A leucine near the C-terminal end of a helix dominated the binding site on the target, a DUF2508 domain-containing protein from Bacillus. It lay in a hydrophobic patch beside a largely acidic N-terminal stretch. The binder was a nanobody, numbered here sequentially rather than by an antibody scheme. All structures and binding effects were computed, and none should be taken as an experimental result.

Target sequence: MDIVDKLSFIETQLDDAAKKHKEAEERALGVANYSDYMYHKGHKEAFKGSLMLIRDLQLQVLLNDKN

Starting nanobody: EVQLVESGGGLVQPGGSLRLSCAASGFTDGIVLPGWFRQAPGQEREFVALIYSRDGELDYEDSAKGRFTISRDNAKNTVYLQMNSLKPEDTGVYFCAALATRVRDSDDNKYWGQGTQVTVSS

Folding the sequences together gives this model.
Amino acid sequence: MDIVDKLSFIETQLDDAAKKHKEAEERALGVANYSDYMYHKGHKEAFKGSLMLIRDLQLQVLLNDKN
Amino acid sequence: EVQLVESGGGLVQPGGSLRLSCAASGFTDGIVLPGWFRQAPGQEREFVALIYSRDGELDYEDSAKGRFTISRDNAKNTVYLQMNSLKPEDTGVYFCAALATRVRDSDDNKYWGQGTQVTVSS
């Protein structure tokens, strides 16, 4: 598996994790469970932060192509 | 065969607008990161605008924010760059580029077009 495939796989895992926490955040808010809301919101934001790092690596892979 | 072909470049006065198009052919569902890049004479190639295919998130180089808009038409396999309020500093060759995931034993996962010239001058 080359670097583009590995980065895409990691991107998918991080995006999926963020989406699962977003869904749990919405469910917690819908029943006024603000403790669970804050927990899932925090995890969602952490996964989004990690996703940004992977996306910077994807950009660098493309820019460092020396045709 | 996978190919990216740019069009829409030209000569325009400062403050003018251009719309660049990048027609993609031969790609499957594996395009990960389509985008636009530019290179001025004697300068390194720099990113201008990107679309992250996974969720559609957009990213812009600082000087492009508020002036340029990247978009994608999946039915036409085409990526666009709408450039407004053009400045002489925007002059350069604009390249369409993409990362794509491979599903077979191809060694190539980075694709670049040939470029289209944009000149902003009085």

At the start, binder framework residues F37, F47, L50 and W112, with A97 and L99 of CDR3, covered the patch around target L59 and L62. CDR2 faced target D15, D16 and R55, while CDR3 also reached target D2, V4 and D5. Each trial was compared with the parent sequence, meaning the best design up to that point, and only improvements were carried forward.

In trial 1, variant L33->V/R54->Y showed a large loss in predicted affinity. In the parent sequence, L33 of CDR1 lay against target Q58, and R54 of CDR2 formed salt bridges with target D15 and D16. The variant could not be placed reliably. Valine has less reach and tyrosine lacks the charge, so either substitution may have been responsible.

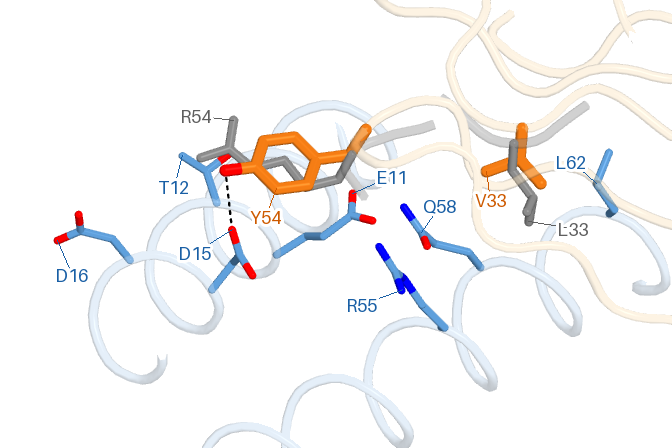
R54->Y and L33->V near target D15, D16 and Q58, with old side chains in gray, new ones in orange and target residues in blue. The close-ups each come from a single predicted structure, whose polar contacts are dashed; the text goes by what most predictions agree on, which may be fewer bonds.

For Y52->F/R102->G in trial 2, predicted affinity was compromised. Y52 of CDR2 had rested on target R55, while R102 of CDR3 had paired with target D2 and made a backbone hydrogen bond to target D5. No dependable complex emerged, and the loss of the hydroxyl could not be separated from that of the charge.

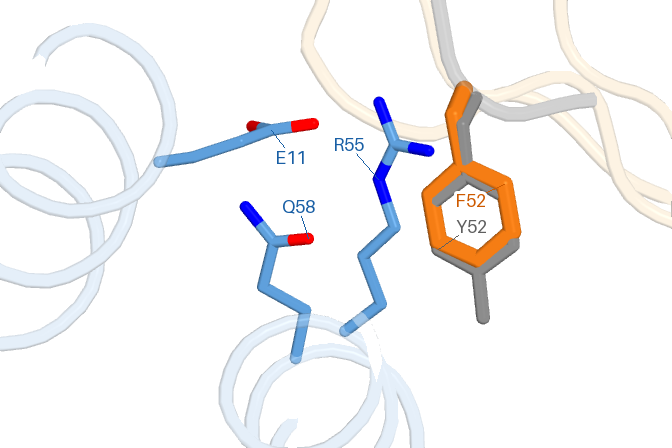
Y52->F beside target E11, R55 and Q58.

Trial 3 altered CDR3 by N109->Q, and the modelled grip on the target tightened. The amide kept its contact with target V4 but moved its hydrogen bond from target D2 to D5, which the extra methylene may have put within easier reach. Although binder W112 lost its hydrogen bond to target D65, the variant became the parent sequence.

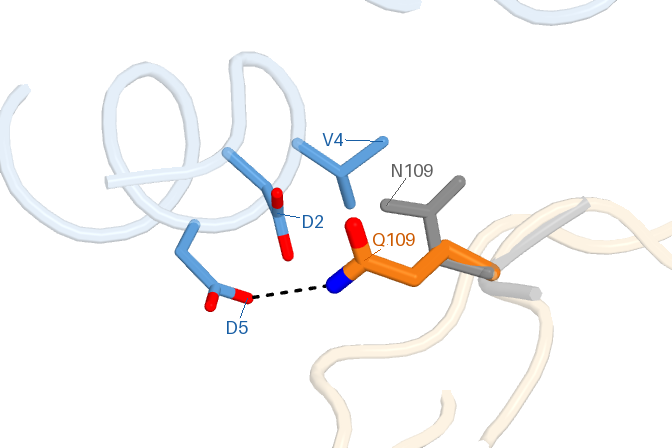
N109->Q with target D2, V4 and D5.

Trial 4 considered G30->S/R102->K, which improved predicted binding. Position 30 of CDR1 had no lasting contact before or after. R102 had by then held only its salt bridge to target D2, whereas lysine also packed against that residue and made a backbone hydrogen bond to target D5. This suggested a better fit, although serine may have contributed. Both substitutions were retained.

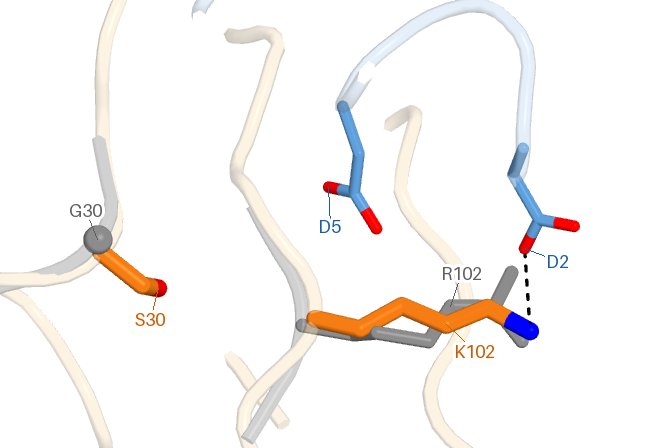
R102->K and G30->S, shown with target D2 and D5.

When Y52->W/D55->Y was made in CDR2 in trial 5, computed binding went down. Tryptophan kept contact with target R55 and reached target Q58, which binder L33 no longer touched. Y55 lay against target D15 and K19 and hydrogen-bonded to D16. The salt bridges from binder D55 to target R55 and from binder R54 to target D15 disappeared, suggesting that the larger rings displaced useful interactions.

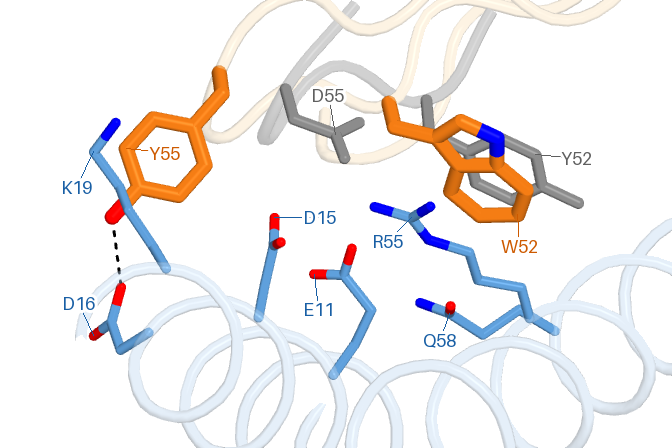
D55->Y and Y52->W among target D15, D16, K19, R55 and Q58.

In the presence of Y52->K, in trial 6, predicted binding appeared greatly diminished. No trustworthy pose was obtained, but replacing the ring that lay on target R55 with a positive side chain plausibly exchanged packing for repulsion.

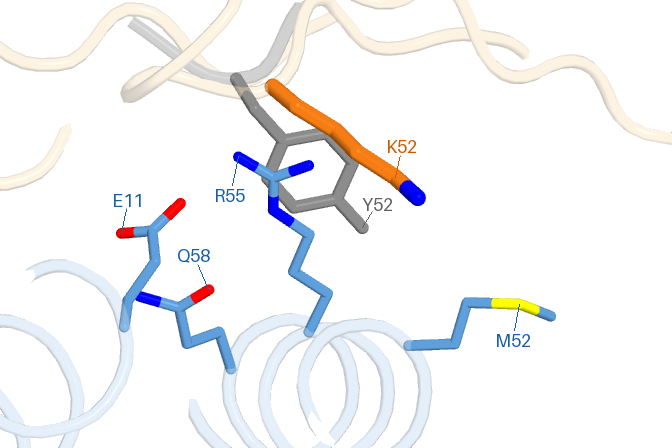
Y52->K laid onto the parent pose, near target E11, M52, R55 and Q58.

Variant R54->A/K102->F, in trial 7, showed a large loss in modelled affinity. Alanine touched only target E11, giving up the salt bridges to target D15 and D16. F102 packed against target D5 and kept the backbone hydrogen bond, but could not pair with target D2. Removing positive charge from both acidic regions was the likely cause.

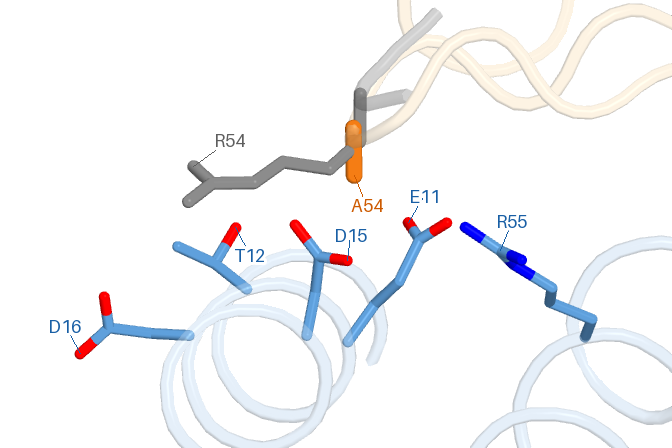
R54->A facing target E11, T12, D15 and D16.

For S53->G/K102->R in trial 8, expected affinity was compromised. S53 of CDR2 had made no stable contact, and glycine only grazed target E11. Arginine reproduced the contacts of lysine, while binder R54 lost its packing against target D15. The contacts offered no clear explanation, although glycine may have made CDR2 more flexible.

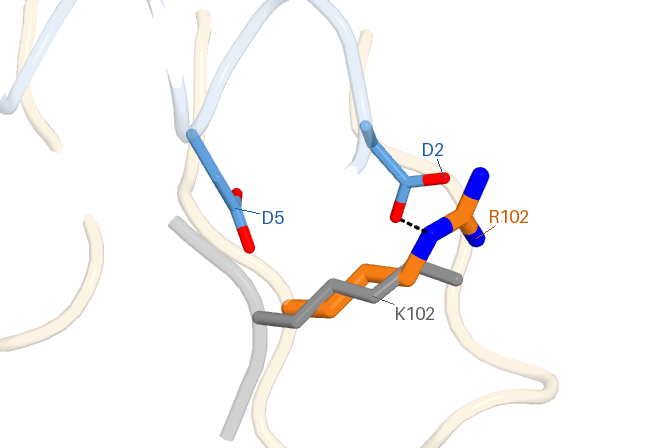
K102->R beside target D2 and D5.

Trial 9 altered the binder by Y52->N/A100->G, and its predicted grip loosened sharply. The substitutions removed the ring resting on target R55 and a CDR3 methyl group that had brushed target V4. The binding mode was left uncertain, and both lost packing and a more mobile loop were possible causes.

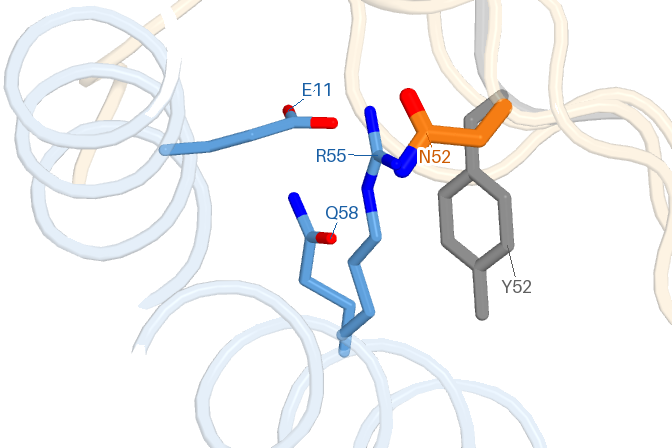
Y52->N laid onto the parent pose, near target E11, R55 and Q58.

Trial 10 examined L33->K/Q109->S, which greatly worsened computed binding. Lysine still touched target Q58 and gained a salt bridge to target E11. Serine kept contact with target V4 but hydrogen-bonded to D2 instead of D5. Binder L50, R54 and K102 lost packing against target L59, D15 and D2, respectively, so the new polar contacts apparently came with a poorer overall fit.

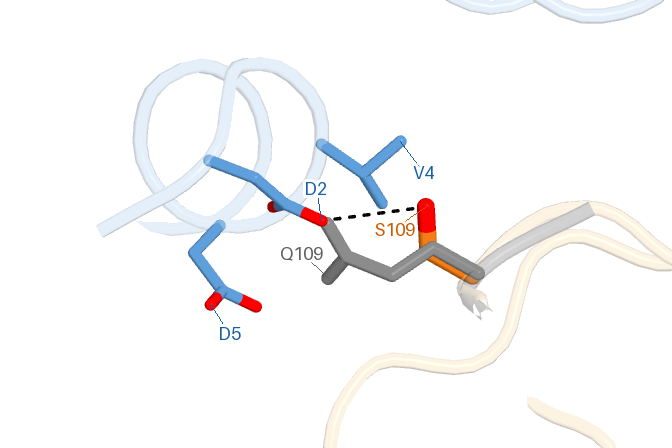
Q109->S with target D2, V4 and D5.

When D55->N was made in trial 11, predicted binding stayed about level. Aspartate had paired with target R55 while sitting close to the like-charged target D15, and asparagine hydrogen-bonded to both. Relief of repulsion may have balanced the lost salt bridge, as may a new pairing of binder E57 with target R55. The parent sequence kept D55.

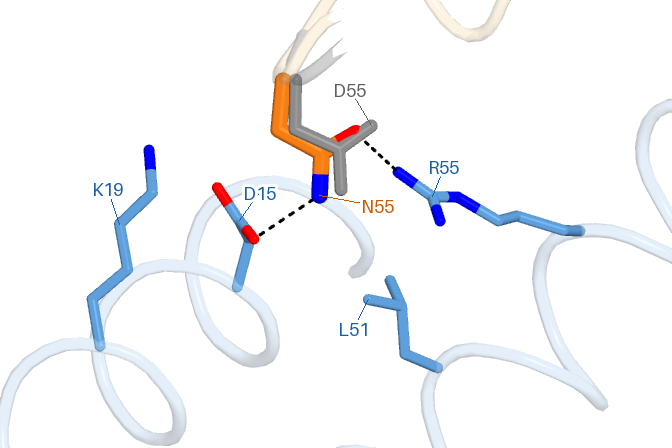
D55->N near target D15, K19 and R55.

With L50->F/R54->P present in trial 12, modelled binding appeared much diminished. L50 had lain against target L59, and R54 had bridged to target D15 and D16. No reliable arrangement was found for the variant. Proline removed the charge and may have distorted CDR2, while phenylalanine may have crowded the hydrophobic patch.

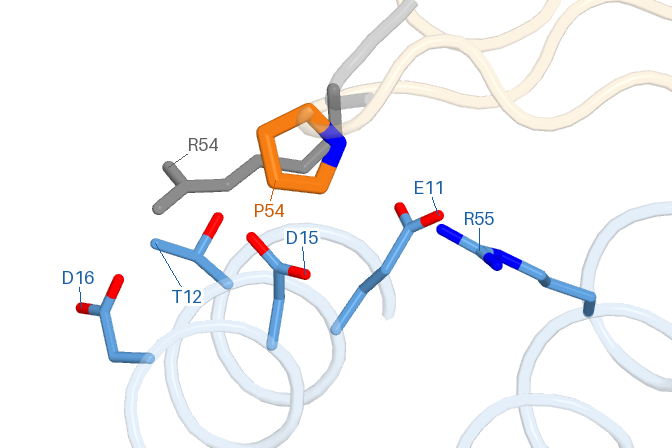
R54->P opposite target E11, T12, D15 and D16.

In trial 13, variant L33->N showed a large loss in predicted affinity. Its position on the target could not be established, but the single substitution implied that leucine's nonpolar contact with target Q58 was poorly replaced by a small amide.

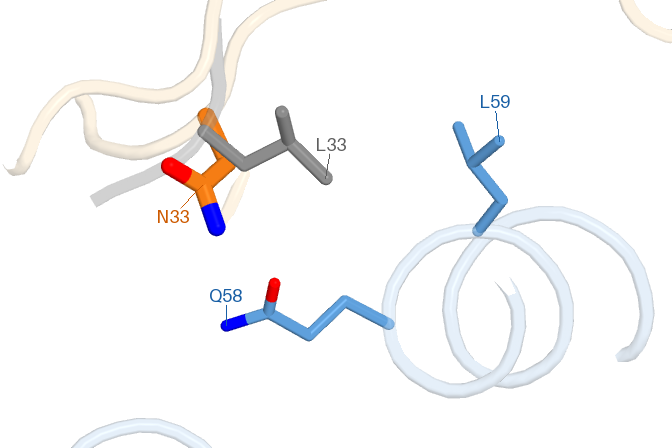
L33->N beside target Q58 and L59.

For L33->E/K102->N in trial 14, computed affinity was severely compromised. The substitutions put a charge where leucine had met target Q58 and removed the positive partner of target D2. Either could have been costly, and there was no credible pose to distinguish them.

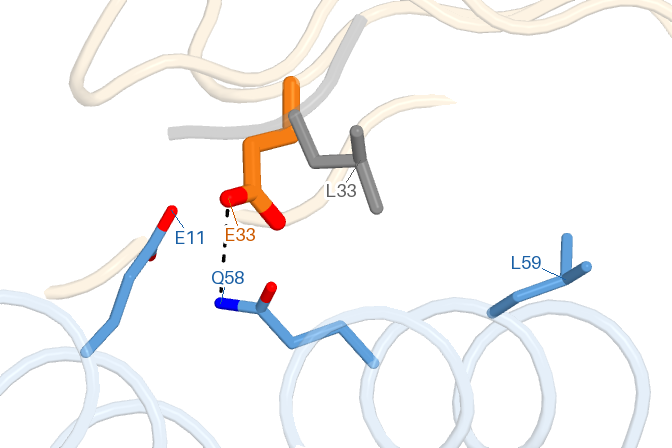
L33->E near target E11, Q58 and L59.

Trial 15 altered CDR3 by A100->V, and the predicted grip remained much as it was. Valine, like alanine, only skimmed target V4, so the added bulk seemed to find little to pack against. The substitution was not carried forward.

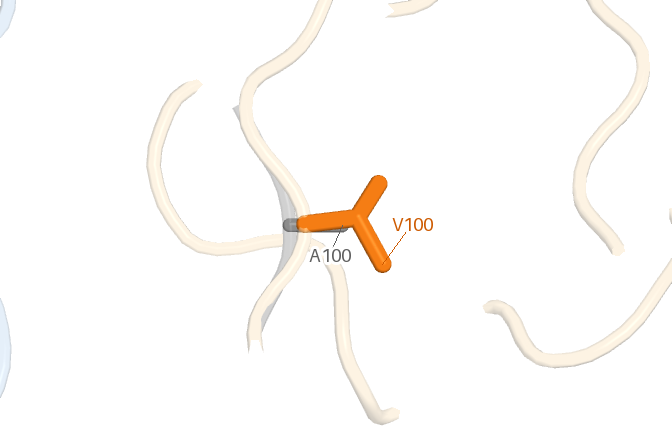
A100->V, with no target residue near enough to be drawn.

Trial 16 considered P34->I/D105->P, which improved modelled binding. Neither position, in CDR1 and CDR3 respectively, had a persistent target contact before or after, although binder W112 regained its hydrogen bond to target D65. The effect was presumably indirect, perhaps through support for neighbouring L33 or a stiffer CDR3. Both substitutions entered the parent sequence, with their separate contributions unresolved.

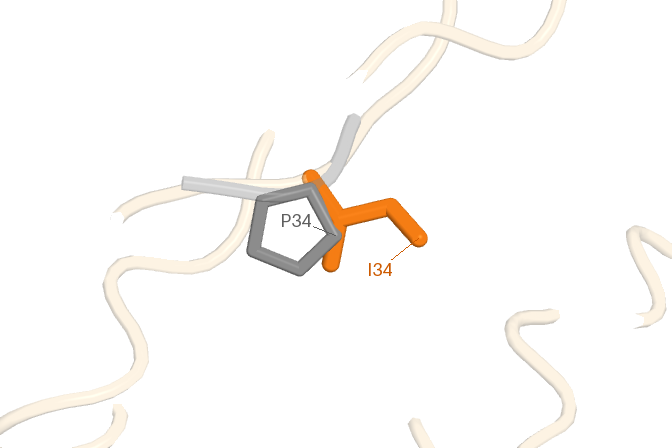
P34->I, with no target residue within drawing distance.

When R54->K/L99->W was made in trial 17, expected binding fell steeply. R54 had combined its salt bridges with a hydrogen bond to target T12, and L99 had nestled among target V4, Q58 and L62. The variant gave no convincing complex. Lysine may have lacked arginine's hydrogen-bonding geometry, or tryptophan may have been too large for the space.

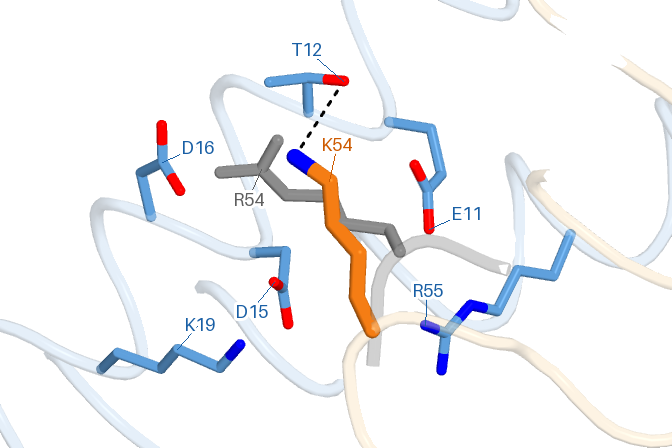
R54->K near target T12, D15, D16 and K19.

In the presence of A97->M/A98->F in CDR3, in trial 18, predicted binding appeared strongly diminished. Methionine preserved the contact with target L62, whereas phenylalanine lost alanine's marginal touch on it. Binder L33 and L99 left target Q58, and binder F37 left target L59. The extra bulk probably disturbed the packing surface, despite new hydrogen bonds from binder K110 to the target backbone.

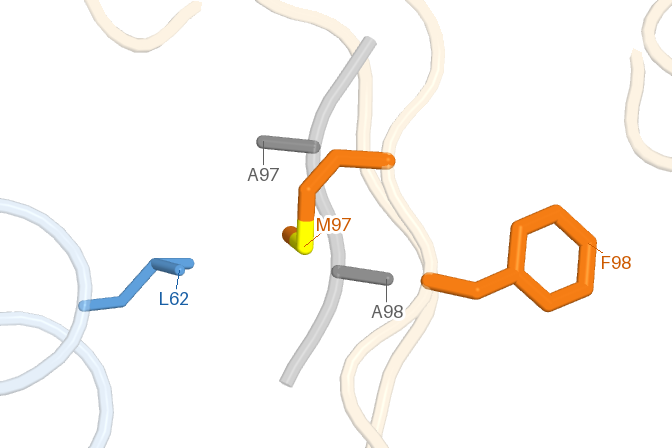
A97->M and A98->F beside target L62.

In trial 19, variant L33->K showed a large loss in computed affinity. Lysine kept the packing against target Q58 and added hydrogen bonds to it and to the backbone of target R55, while binder Y52 lost its own bond to that backbone. The new bonds probably failed to repay the cost of placing a charge at this position.

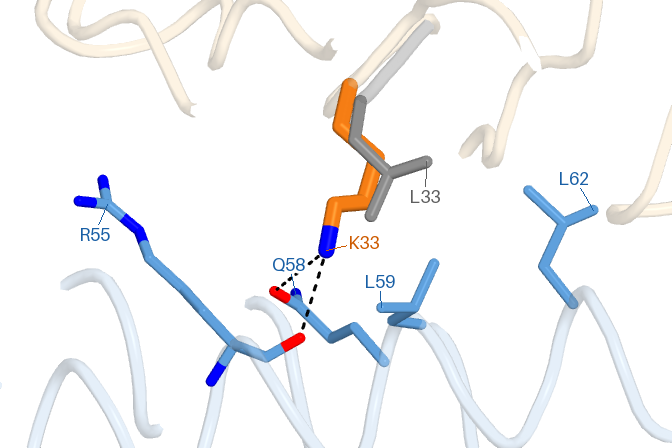
L33->K among target R55, Q58, L59 and L62.

The best design overall was that of trial 16, which carried G30->S/P34->I/R102->K/D105->P/N109->Q. It was predicted to bind far better than the start, and its interface was modelled with confidence.

Final nanobody: EVQLVESGGGLVQPGGSLRLSCAASGFTDSIVLIGWFRQAPGQEREFVALIYSRDGELDYEDSAKGRFTISRDNAKNTVYLQMNSLKPEDTGVYFCAALATKVRPSDDQKYWGQGTQVTVSS

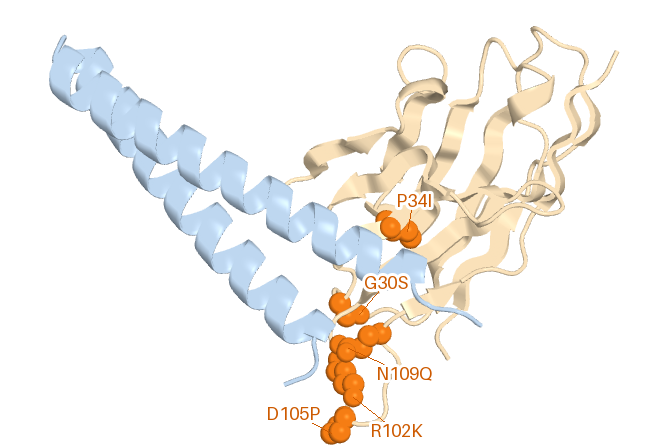
The final complex, with the target in pale blue, the binder in pale orange and side chains differing from the start as orange spheres.

Taken together, the predictions favored a binder that covered target L59, L62 and L63 with the nonpolar side chains of F37, F47, L50, A97, L99 and W112, and that set leucine 33 against target Q58 and tyrosine 52 against target R55. At the acidic regions they favored positive partners, namely arginine 54 for target D15 and D16 and probably lysine 102 for target D2, with glutamine 109 reaching target D5. Away from the contact surface, I34 and P105 were favored as a pair, while asparagine at binder position 55 and valine at 100 were tolerated.

The clearest substitutions to avoid were polar or charged residues at binder position 33 and lysine at 52. Combined substitutions also argued, less directly, against replacing R54 or enlarging positions 50 and 97 to 99. Additional polar contacts brought no predicted benefit when the central packing was disturbed.